The starting design was an 82-residue minibinder with three helices, modelled against a DUF1492 domain-containing protein from Eubacteriales. The target sequence may represent just one domain of that protein.

Target: MEAKQFLKQYQNILTDIRILEAQKLELENLAMSVTVSADGERVQSSGRKDRMAELAVKIADAERGIVEQRTQAFHKLREIESVIKQVPYERQRIVLHTRYIERKTWESIAAELDISLRNTYELHGRALKSIQKIL

Starting design: SAAELLLEFVEELARFLRKAKAPSKGLKSAFKKLKAAVKEYMNSLADDVDEDVEAKAVKVDSANKDLYKELKKALGGGDDDD

Computed backbone of the complex, before any changes:
């Protein structure tokens, strides 16, 4: 696996979770719009009950998927942090953790390290080579 | 995977919509756009381009909101005021 692809796994799972949470919110909003008059009804009116039941199932499935992805995010975070700790150079560890775990901008990383933006990119390139040797 | 879960939700929603009255052209169009956006997002997860994933995720969010707006119209406008 390429070093950058490995390091991005955590942030990619977080983006997946954001999308799933937005989808669940829209399902919940739709369910509220449908359930305003969810009294008992005749068999031909069971289409509304069936739709409400399907929405409830979809909401539960969305929540289950979110929990699963949060668990995967935690495990991936620990895995990536473990590999970063094996990098022998402190500044390389800092740039990797700040970029891929804390998700800060390159400008913020450069400021934190008190180096130029160009030197931050060069340090990152060396950090990627260090990760590639460990993988 | 998360990408497969997103596609599964889209397909289940499509099956749900087909059981309703004949969907409007607007609803069909919104569903097609969401499927395309999810596929583009899934493809971006395999790419090694940092900004592309975020851009595709924003498109999924926008398409999702548009779809649920069309769903509310199809289900009678969703008035929830007391």
């Amino acid at each position: 696996m390429e070093a950058k692809q490995f390091l991005k796994q955590y942030q990619n799972i977080l983006t997946d979770i954001r999308i799933l949470e937005a989808q669940k919110l829209e399902l919940e909003n739709l369910a509220m719009s449908v359930t305003v008059s969810a009294d008992g009804e005749r068999v031909q009116s069971s289409g509304r009950k069936d739709r409400m039941a399907e929405l409830a199932v979809k909401i539960a499935d969305a929540e289950r998927g979110i929990v699963e992805q949060r668990t995967q995010a935690f495990h991936k975070l620990r895995e990536i942090e473990s590999v970063i700790k094996q990098v022998p150079y402190e500044r390389q560890r800092i740039v990797l953790h700040t970029r891929y775990i804390e998700r800060k901008t390159w400008e913020s990383i450069a400021a934190e390290l008190d180096i130029s933006l160009r030197n931050t990119y060069e340090l990152h390139g060396r950090a990627l080579k260090s990760i590639q040797k460990i993988l | 995977s998360a990408a497969e879960l997103l596609l599964e939700f889209v397909e289940e929603l499509a099956r749900f919509l087909r059981k309703a009255k004949a969907p409007s052209k607007g609803l069909k169009s919104a569903f097609k756009k969401l499927k395309a956006a999810v596929k583009e997002y899934m493809n971006s997860l395999a790419d090694d381009v940092d900004e592309d994933v975020e851009a595709k995720a924003v498109k999924v969010d926008s398409a999702n909101k548009d779809l649920y707006k069309e769903l509310k119209k199809a289900l009678g406008g969703g008035d929830d005021d007391d």

On the binder's first helix, Ala2 lay against target Asp16 and Gln69, Phe9 against target Gln23, Glu12 against target Lys58, and Phe16 against target Arg51 and Glu54. From the second helix, Tyr41 covered target Thr15 and Ile19 and hydrogen-bonded to target Asp16. The third helix began with salt bridges, from binder Asp50 to target Lys8 and from binder Glu54 to target Arg18. Farther along it, Tyr68, Leu71 and Leu75 gathered around target Leu30.

All structures here were predicted, and every effect on binding comes from calculation rather than experiment. Each new design was built from, and compared with, the best so far, called the incumbent. Substitutions always refer to the binder.

## Design 1: position 12

Glu12→Asp shortened an acidic side chain on the first helix that had rested against target Lys58. The design outperformed the starting one in silico and became the incumbent. Asp12 formed a salt bridge with that lysine. The charge was unchanged, so the gain probably came from geometry, with the shorter side chain placing its carboxylate better.

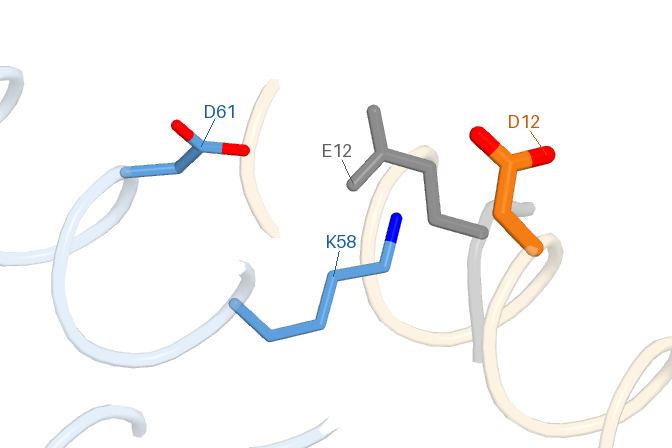
Glu12→Asp beside target Lys58 and Asp61, with the old side chain in gray, the new one in orange and target residues in blue. In every panel, a dashed line is a polar contact in that particular model; the text follows the consensus of the predictions, so the two can differ.

## Design 2: positions 6 and 48

Leu6→Lys was paired with Asp48→Glu. Leu6, on the first helix, had only grazed target Leu20 and Gln23, while Asp48, in the loop before the third helix, had a backbone hydrogen bond to target Lys4. In silico, the pair underperformed the incumbent by a wide margin. No reliable binding pose emerged. A charge beside a target leucine could have been costly, but the two substitutions could not be separated.

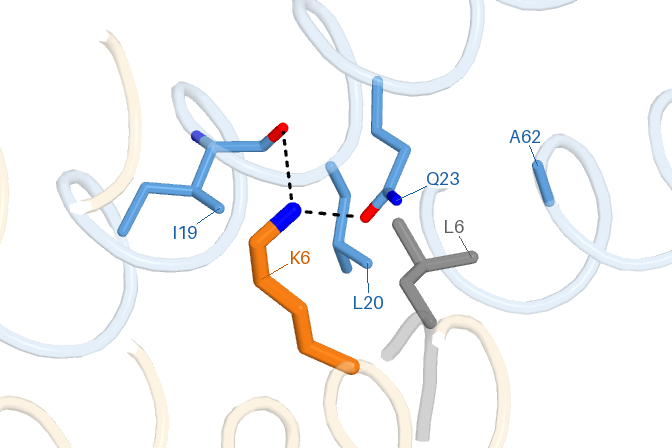
Leu6→Lys with target Ile19, Leu20, Gln23 and Ala62.

## Design 3: position 6

Leu6→Asn exchanged the leucine that brushed target Leu20 and Gln23 for a polar residue of similar size. This design underperformed in silico. Asn6 kept the same faint contacts, but binder Tyr41 lost its hydrogen bond to the backbone of target Asp16. Asparagine is less hydrophobic and less suited to helices than leucine, so it may have unsettled the way the binder sat.

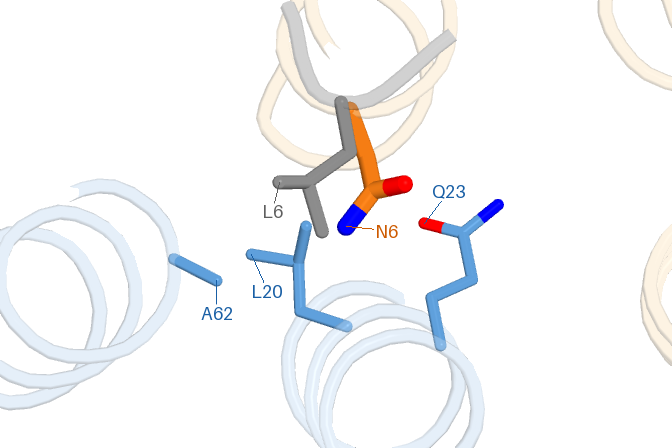
Leu6→Asn with target Leu20, Gln23 and Ala62.

## Design 4: position 51

Glu51→Ala removed a charge near the start of the third helix, from a residue with no persistent target contact. The result was roughly level with the incumbent in silico, and the substitution was not kept. Ala51 made no lasting contact either. Binder Asp48 gained a salt bridge to target Lys4, and binder Asp50 a hydrogen bond to target Gln11, yet these brought no net predicted benefit.

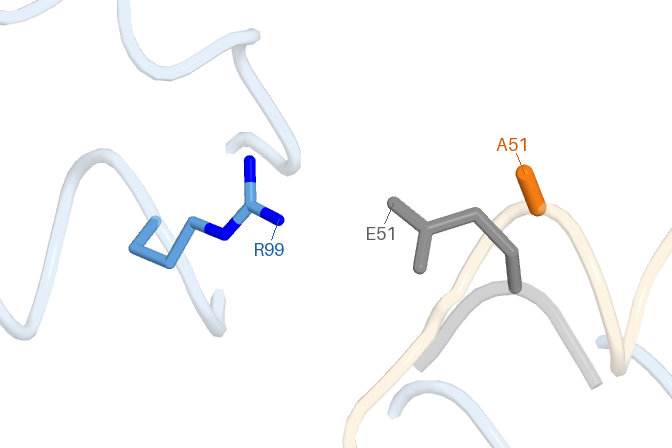
Glu51→Ala with target Arg99.

## Design 5: position 64

Asn64→Asp turned an amide into a carboxylate midway along the third helix, where the asparagine had hydrogen-bonded to target Gln23. The design underperformed severely in silico, and its position on the target became uncertain. Aspartate has nearly the same shape but cannot donate a hydrogen bond from its side chain. It would also bring negative charge near target Glu26, and either difference might explain the loss.

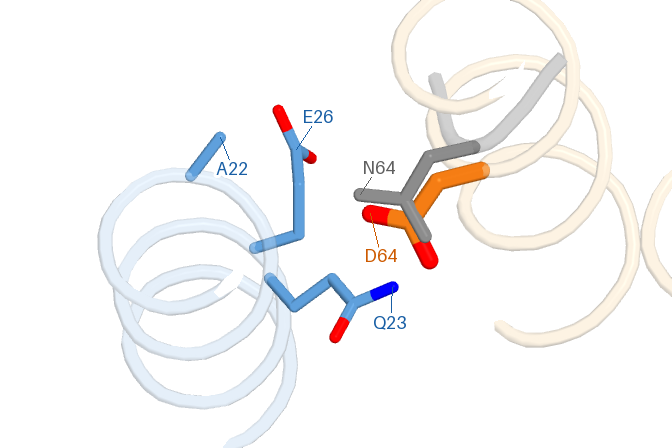
Asn64→Asp with target Ala22, Gln23 and Glu26.

## Design 6: positions 6 and 50

Leu6→Phe came together with Asp50→Glu. The leucine had lightly touched target Leu20 and Gln23, and in the incumbent the aspartate formed salt bridges with target Lys4, Lys8 and Arg99. Together they greatly underperformed in silico, leaving no dependable pose. Both substitutions enlarged a side chain while keeping its general character. Crowding at position 6, a misplaced carboxylate at position 50, or both could have been responsible.

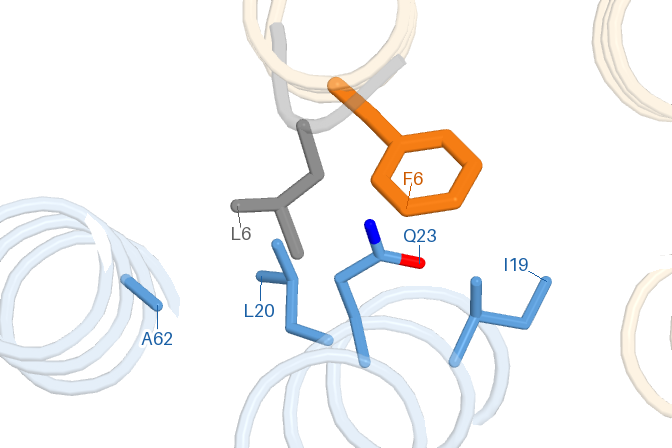
Leu6→Phe, laid onto the earlier design's pose, with target Ile19, Leu20, Gln23 and Ala62.

## Design 7: position 75

Leu75→Glu put an acid near the end of the third helix, where leucine had nestled against target Leu30, Val34 and Arg51. In silico the design underperformed heavily, and it could not be placed with confidence. Although an arginine was nearby, the other partners were hydrophobic. Pressing a carboxylate against them would probably cost more in lost hydration and packing than a salt bridge could repay.

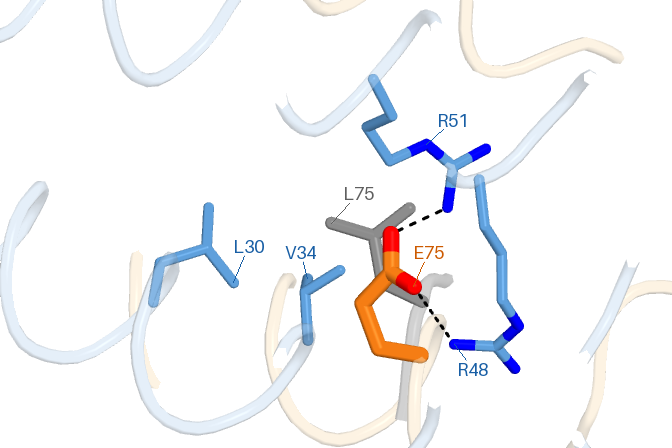
Leu75→Glu with target Leu30, Val34, Arg48 and Arg51.

## Design 8: position 6

Leu6→Tyr, made alone, placed an aromatic ring where leucine had skimmed target Leu20 and Gln23. It underperformed the incumbent by a large margin in silico, and no trustworthy pose was found. Every design that had replaced Leu6, whether with lysine, asparagine, phenylalanine or tyrosine, had lost ground, though only asparagine and tyrosine were tested singly. The position appeared to need a moderately sized aliphatic residue, however light its contacts looked.

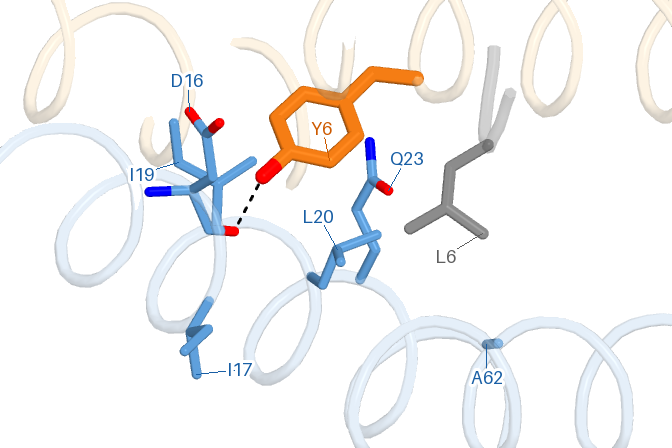
Leu6→Tyr with nearby target residues, including Asp16, Ile19, Leu20 and Gln23.

## Design 9: position 58

Val58→Ile added a methylene group to a third-helix residue that had only marginal contact with target Arg18. The design neither outperformed nor underperformed appreciably in silico, so valine stayed. Isoleucine touched the arginine just as faintly. A conservative change at the edge of the interface apparently had little to gain or disturb.

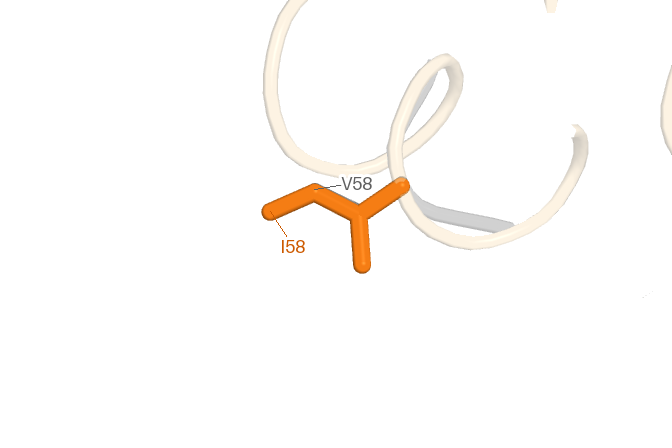
Val58→Ile, with no target residue close enough to be drawn.

## Design 10: position 50

Asp50→Lys reversed the charge of the binder residue that bridged to target Lys4, Lys8 and Arg99. A steep drop followed, with the design underperforming in silico and yielding no convincing pose. Lysine could not make those salt bridges and would face a cluster of positive charges, so attraction had probably turned into repulsion.

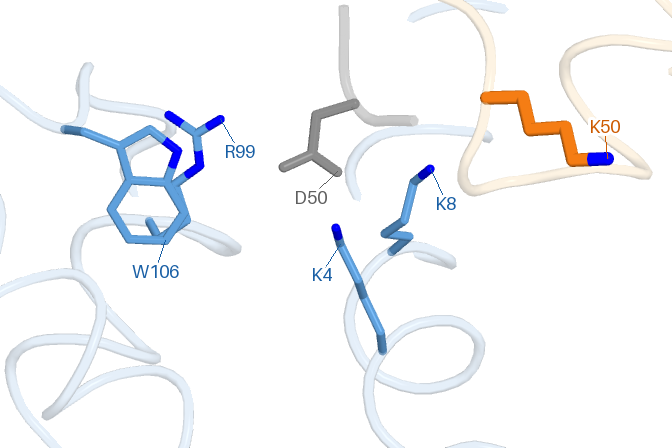
Asp50→Lys, laid onto the earlier design's pose, with target Lys4, Lys8, Arg99 and Trp106.

## Design 11: positions 48 and 79

Asp48→Tyr and Asp79→Ala each removed an acid from a loop. Asp48 had a backbone hydrogen bond to target Lys4, whereas Asp79, in the C-terminal tail, had no regular partner on the target. The combination underperformed in silico, and its pose was unreliable. Position 48 was the likelier source because it lay at the interface, but neither substitution was tested alone.

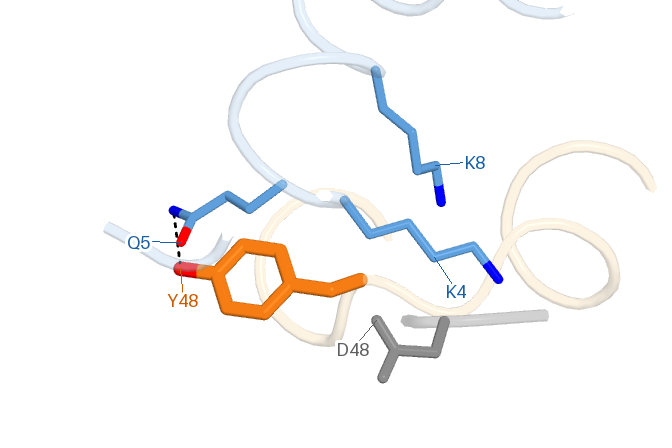
Asp48→Tyr with target Lys4, Gln5 and Lys8.

## Design 12: positions 13 and 58

Leu13→Thr was combined with Val58→Met. On the first helix, Leu13 had leaned on target Lys58, while binder Val58 had scarcely reached target Arg18. This design underperformed drastically in silico, with no well-defined placement. Threonine is smaller, more polar and less favorable in a helix than leucine, which made it a plausible cause. Still, the tolerance of isoleucine at position 58 did not clear methionine.

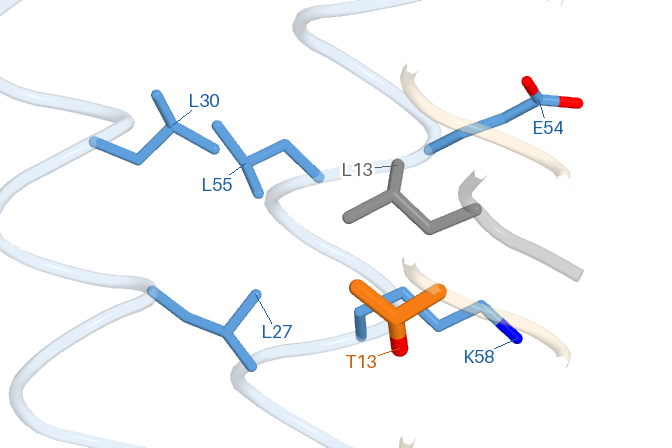
Leu13→Thr with target Leu27, Leu30, Glu54, Leu55 and Lys58.

## Design 13: positions 50 and 54

Asp50→Glu and Glu54→Phe altered neighboring turns of the third helix. Binder Asp50 had paired with target Lys4, Lys8 and Arg99, and binder Glu54 with target Arg18. The incumbent outperformed this design in silico, and the new pose was too uncertain to interpret. Phenylalanine could not keep the salt bridge to target Arg18, and the longer acid may have fitted the basic cluster less well. Glutamate at position 50 had now appeared in two losing designs, but never by itself.

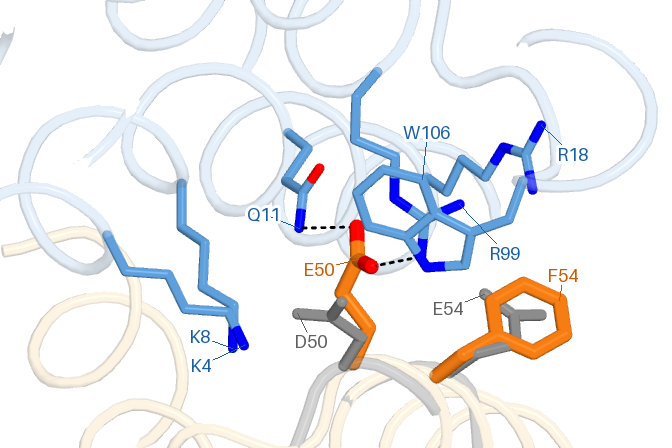
Asp50→Glu and Glu54→Phe with nearby target residues, including Lys4, Lys8, Arg18 and Arg99.

## Design 14: position 75

Leu75→Gln introduced a neutral polar residue in place of the leucine lying against target Leu30, Val34 and Arg51. It underperformed in silico, though by less than glutamate had. Again no credible pose resulted. Taken together, the two variants suggested that losing the hydrophobic side chain was costly in itself and that a negative charge added to the cost.

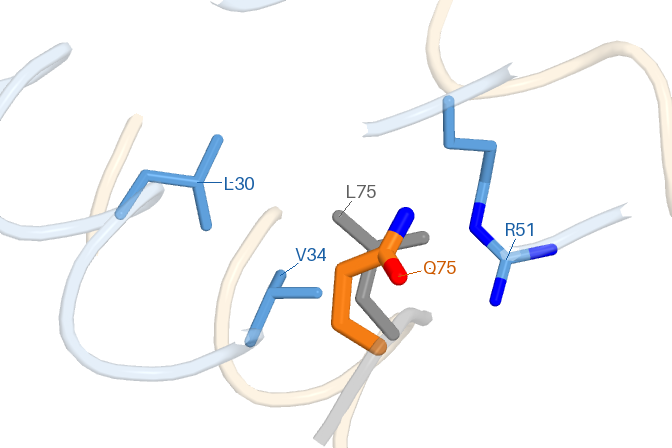
Leu75→Gln with target Leu30, Val34 and Arg51.

## Design 15: positions 9 and 72

Phe9→Leu was made alongside Lys72→Arg. In the incumbent, Phe9 on the first helix lay against target Lys58, and Lys72 on the third against target Leu30. The pair outperformed the incumbent in silico, and both substitutions were carried forward. Leu9 kept the contact with target Lys58 and added target Ala62, while Arg72 kept target Leu30 and added target Ser33. The smaller leucine may have seated more easily and the arginine may have covered more surface, but the credit could not be divided.

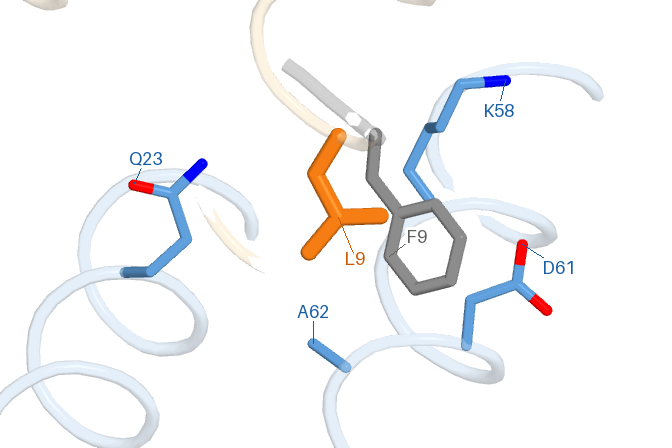
Phe9→Leu with target Gln23, Lys58, Asp61 and Ala62.

## Design 16: position 72

Arg72→Phe put an aromatic ring in place of the arginine touching target Leu30 and Ser33. In silico, this underperformed the new incumbent. Phenylalanine reached the same residues, so the contacts did not explain the loss. Lysine and arginine both offer a flexible chain with a positive tip, which may have suited a site near target Glu26 better.

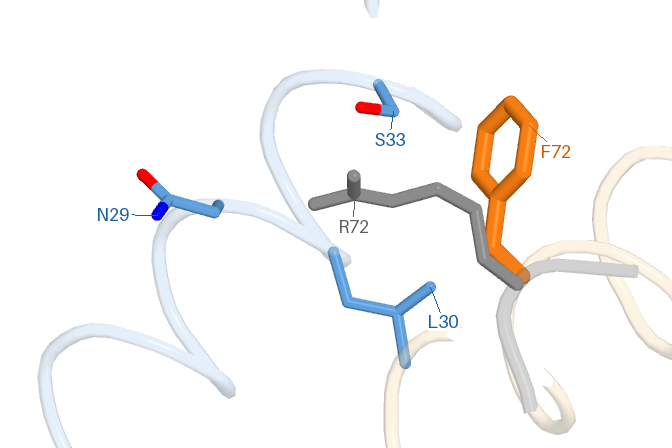
Arg72→Phe with target Asn29, Leu30 and Ser33.

## Design 17: position 20

Ala20→Gly removed a methyl group in the loop after the first helix, at a residue with no sustained target contact. The design outperformed the incumbent by a wide margin in silico and replaced it.

Gly20 made no steady contact either, but the interface shifted elsewhere. Binder Leu6 gained a backbone hydrogen bond to target Gln23, Leu9 reached target Asp61, and Leu13 met target Leu55. Meanwhile, binder Ala2 left target Gln69, and Tyr41 no longer packed against target Asp16. Glycine can adopt backbone angles that are unfavorable for alanine, so it may have eased the loop and let the first helix settle differently.

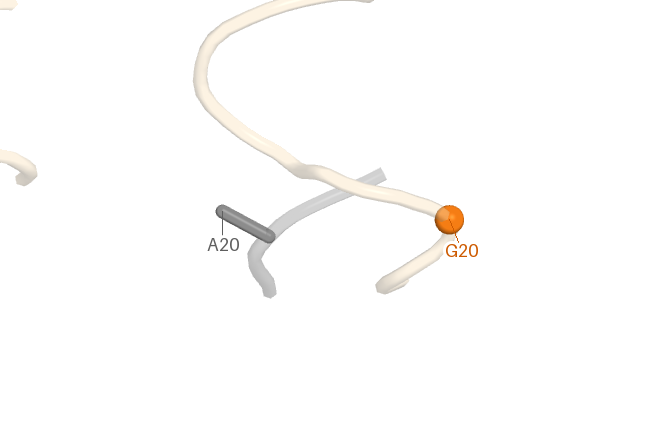
Ala20→Gly, with the old binder laid onto the new pose and no target residue close enough to be drawn.

## Design 18: positions 9 and 48

Leu9→Gln was coupled with Asp48→Lys. Leu9 had sat against target Lys58, Asp61 and Ala62, and Asp48 had retained its backbone hydrogen bond to target Lys4. The design performed about as well as the incumbent in silico, and neither substitution was adopted.

Gln9 lay along target Lys58 and hydrogen-bonded to its backbone and to target Gln23, while Lys48 formed a salt bridge with target Glu2. Binder Leu13 picked up target Lys58, but Asp12 stopped packing against it. Binder Leu6 lost both its contact with target Ile19 and its backbone bond to target Gln23. The gains and losses seemingly cancelled, and position 48 evidently did not require an acid in this setting.

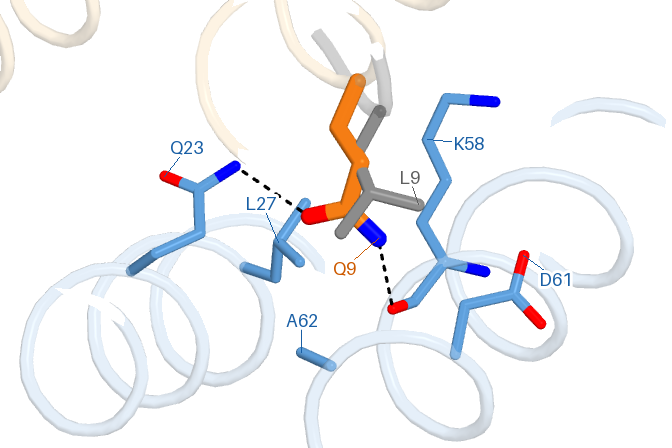
Leu9→Gln with target Gln23, Leu27, Lys58, Asp61 and Ala62.

## Design 19: position 71

Leu71→Val shortened a third-helix residue that had touched target Leu30 at the start but no longer did so consistently. The design underperformed in silico. Val71 did contact target Leu30, binder Asp12 regained its salt bridge to target Lys58, and binder Val60 reached target Ile19. However, binder Leu6 and Ala57 both lost target Ile19, and the backbone bond from Leu6 to target Gln23 disappeared. The shorter, β-branched valine may have changed how the binder's helices packed together, giving up better contacts than it gained.

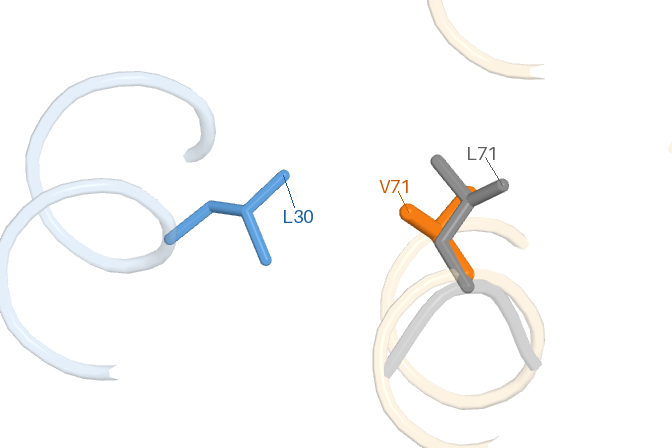
Leu71→Val with target Leu30.

## What the predictions favor

The best design overall was design 17, which carried Glu12→Asp, Phe9→Leu, Lys72→Arg and Ala20→Gly. It far outperformed the starting design in silico, and its interface was predicted with confidence.

Final design: SAAELLLELVEDLARFLRKGKAPSKGLKSAFKKLKAAVKEYMNSLADDVDEDVEAKAVKVDSANKDLYKELRKALGGGDDDD

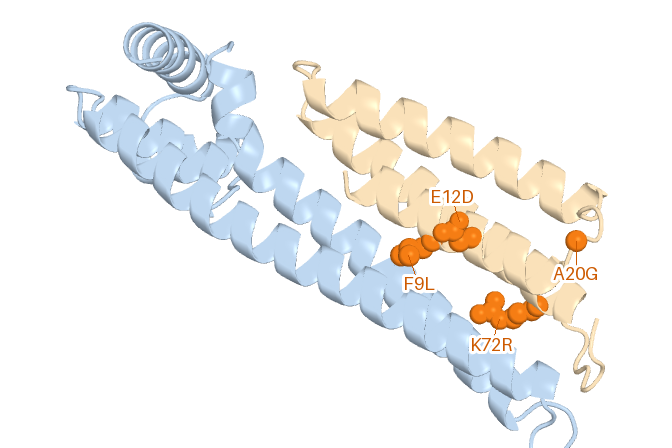
The final complex, with the target in pale blue, the binder in pale orange and the side chains that differ from the start as orange spheres.

The predictions favored hydrophobic side chains along the target's helices: binder Leu6 against target Ile19 and Gln23, Leu75 against target Leu30, and probably Leu13 near target Leu55. Binder Phe16, Tyr41 and Tyr68 also contributed broad contacts, but were never varied. Leucine served at position 9, although a design with glutamine there held level.

Among polar residues, the predictions favored an acid at binder position 50 facing the basic patch around target Arg99, and the neutral amide of Asn64 at target Gln23. They preferred aspartate to glutamate at position 12, beside target Lys58, and arginine to phenylalanine at position 72, where it ended in a salt bridge with target Glu26. Binder Glu54 kept its pairing with target Arg18, though its value was never isolated. Without steady target contacts of their own, Gly20 and Leu71 seemed to help by positioning the helices.

The changes to avoid, on this computed evidence, were polar or bulky aromatic residues at position 6, polar or acidic ones at 75, an acid at 64, a positive charge at 50 and valine at 71.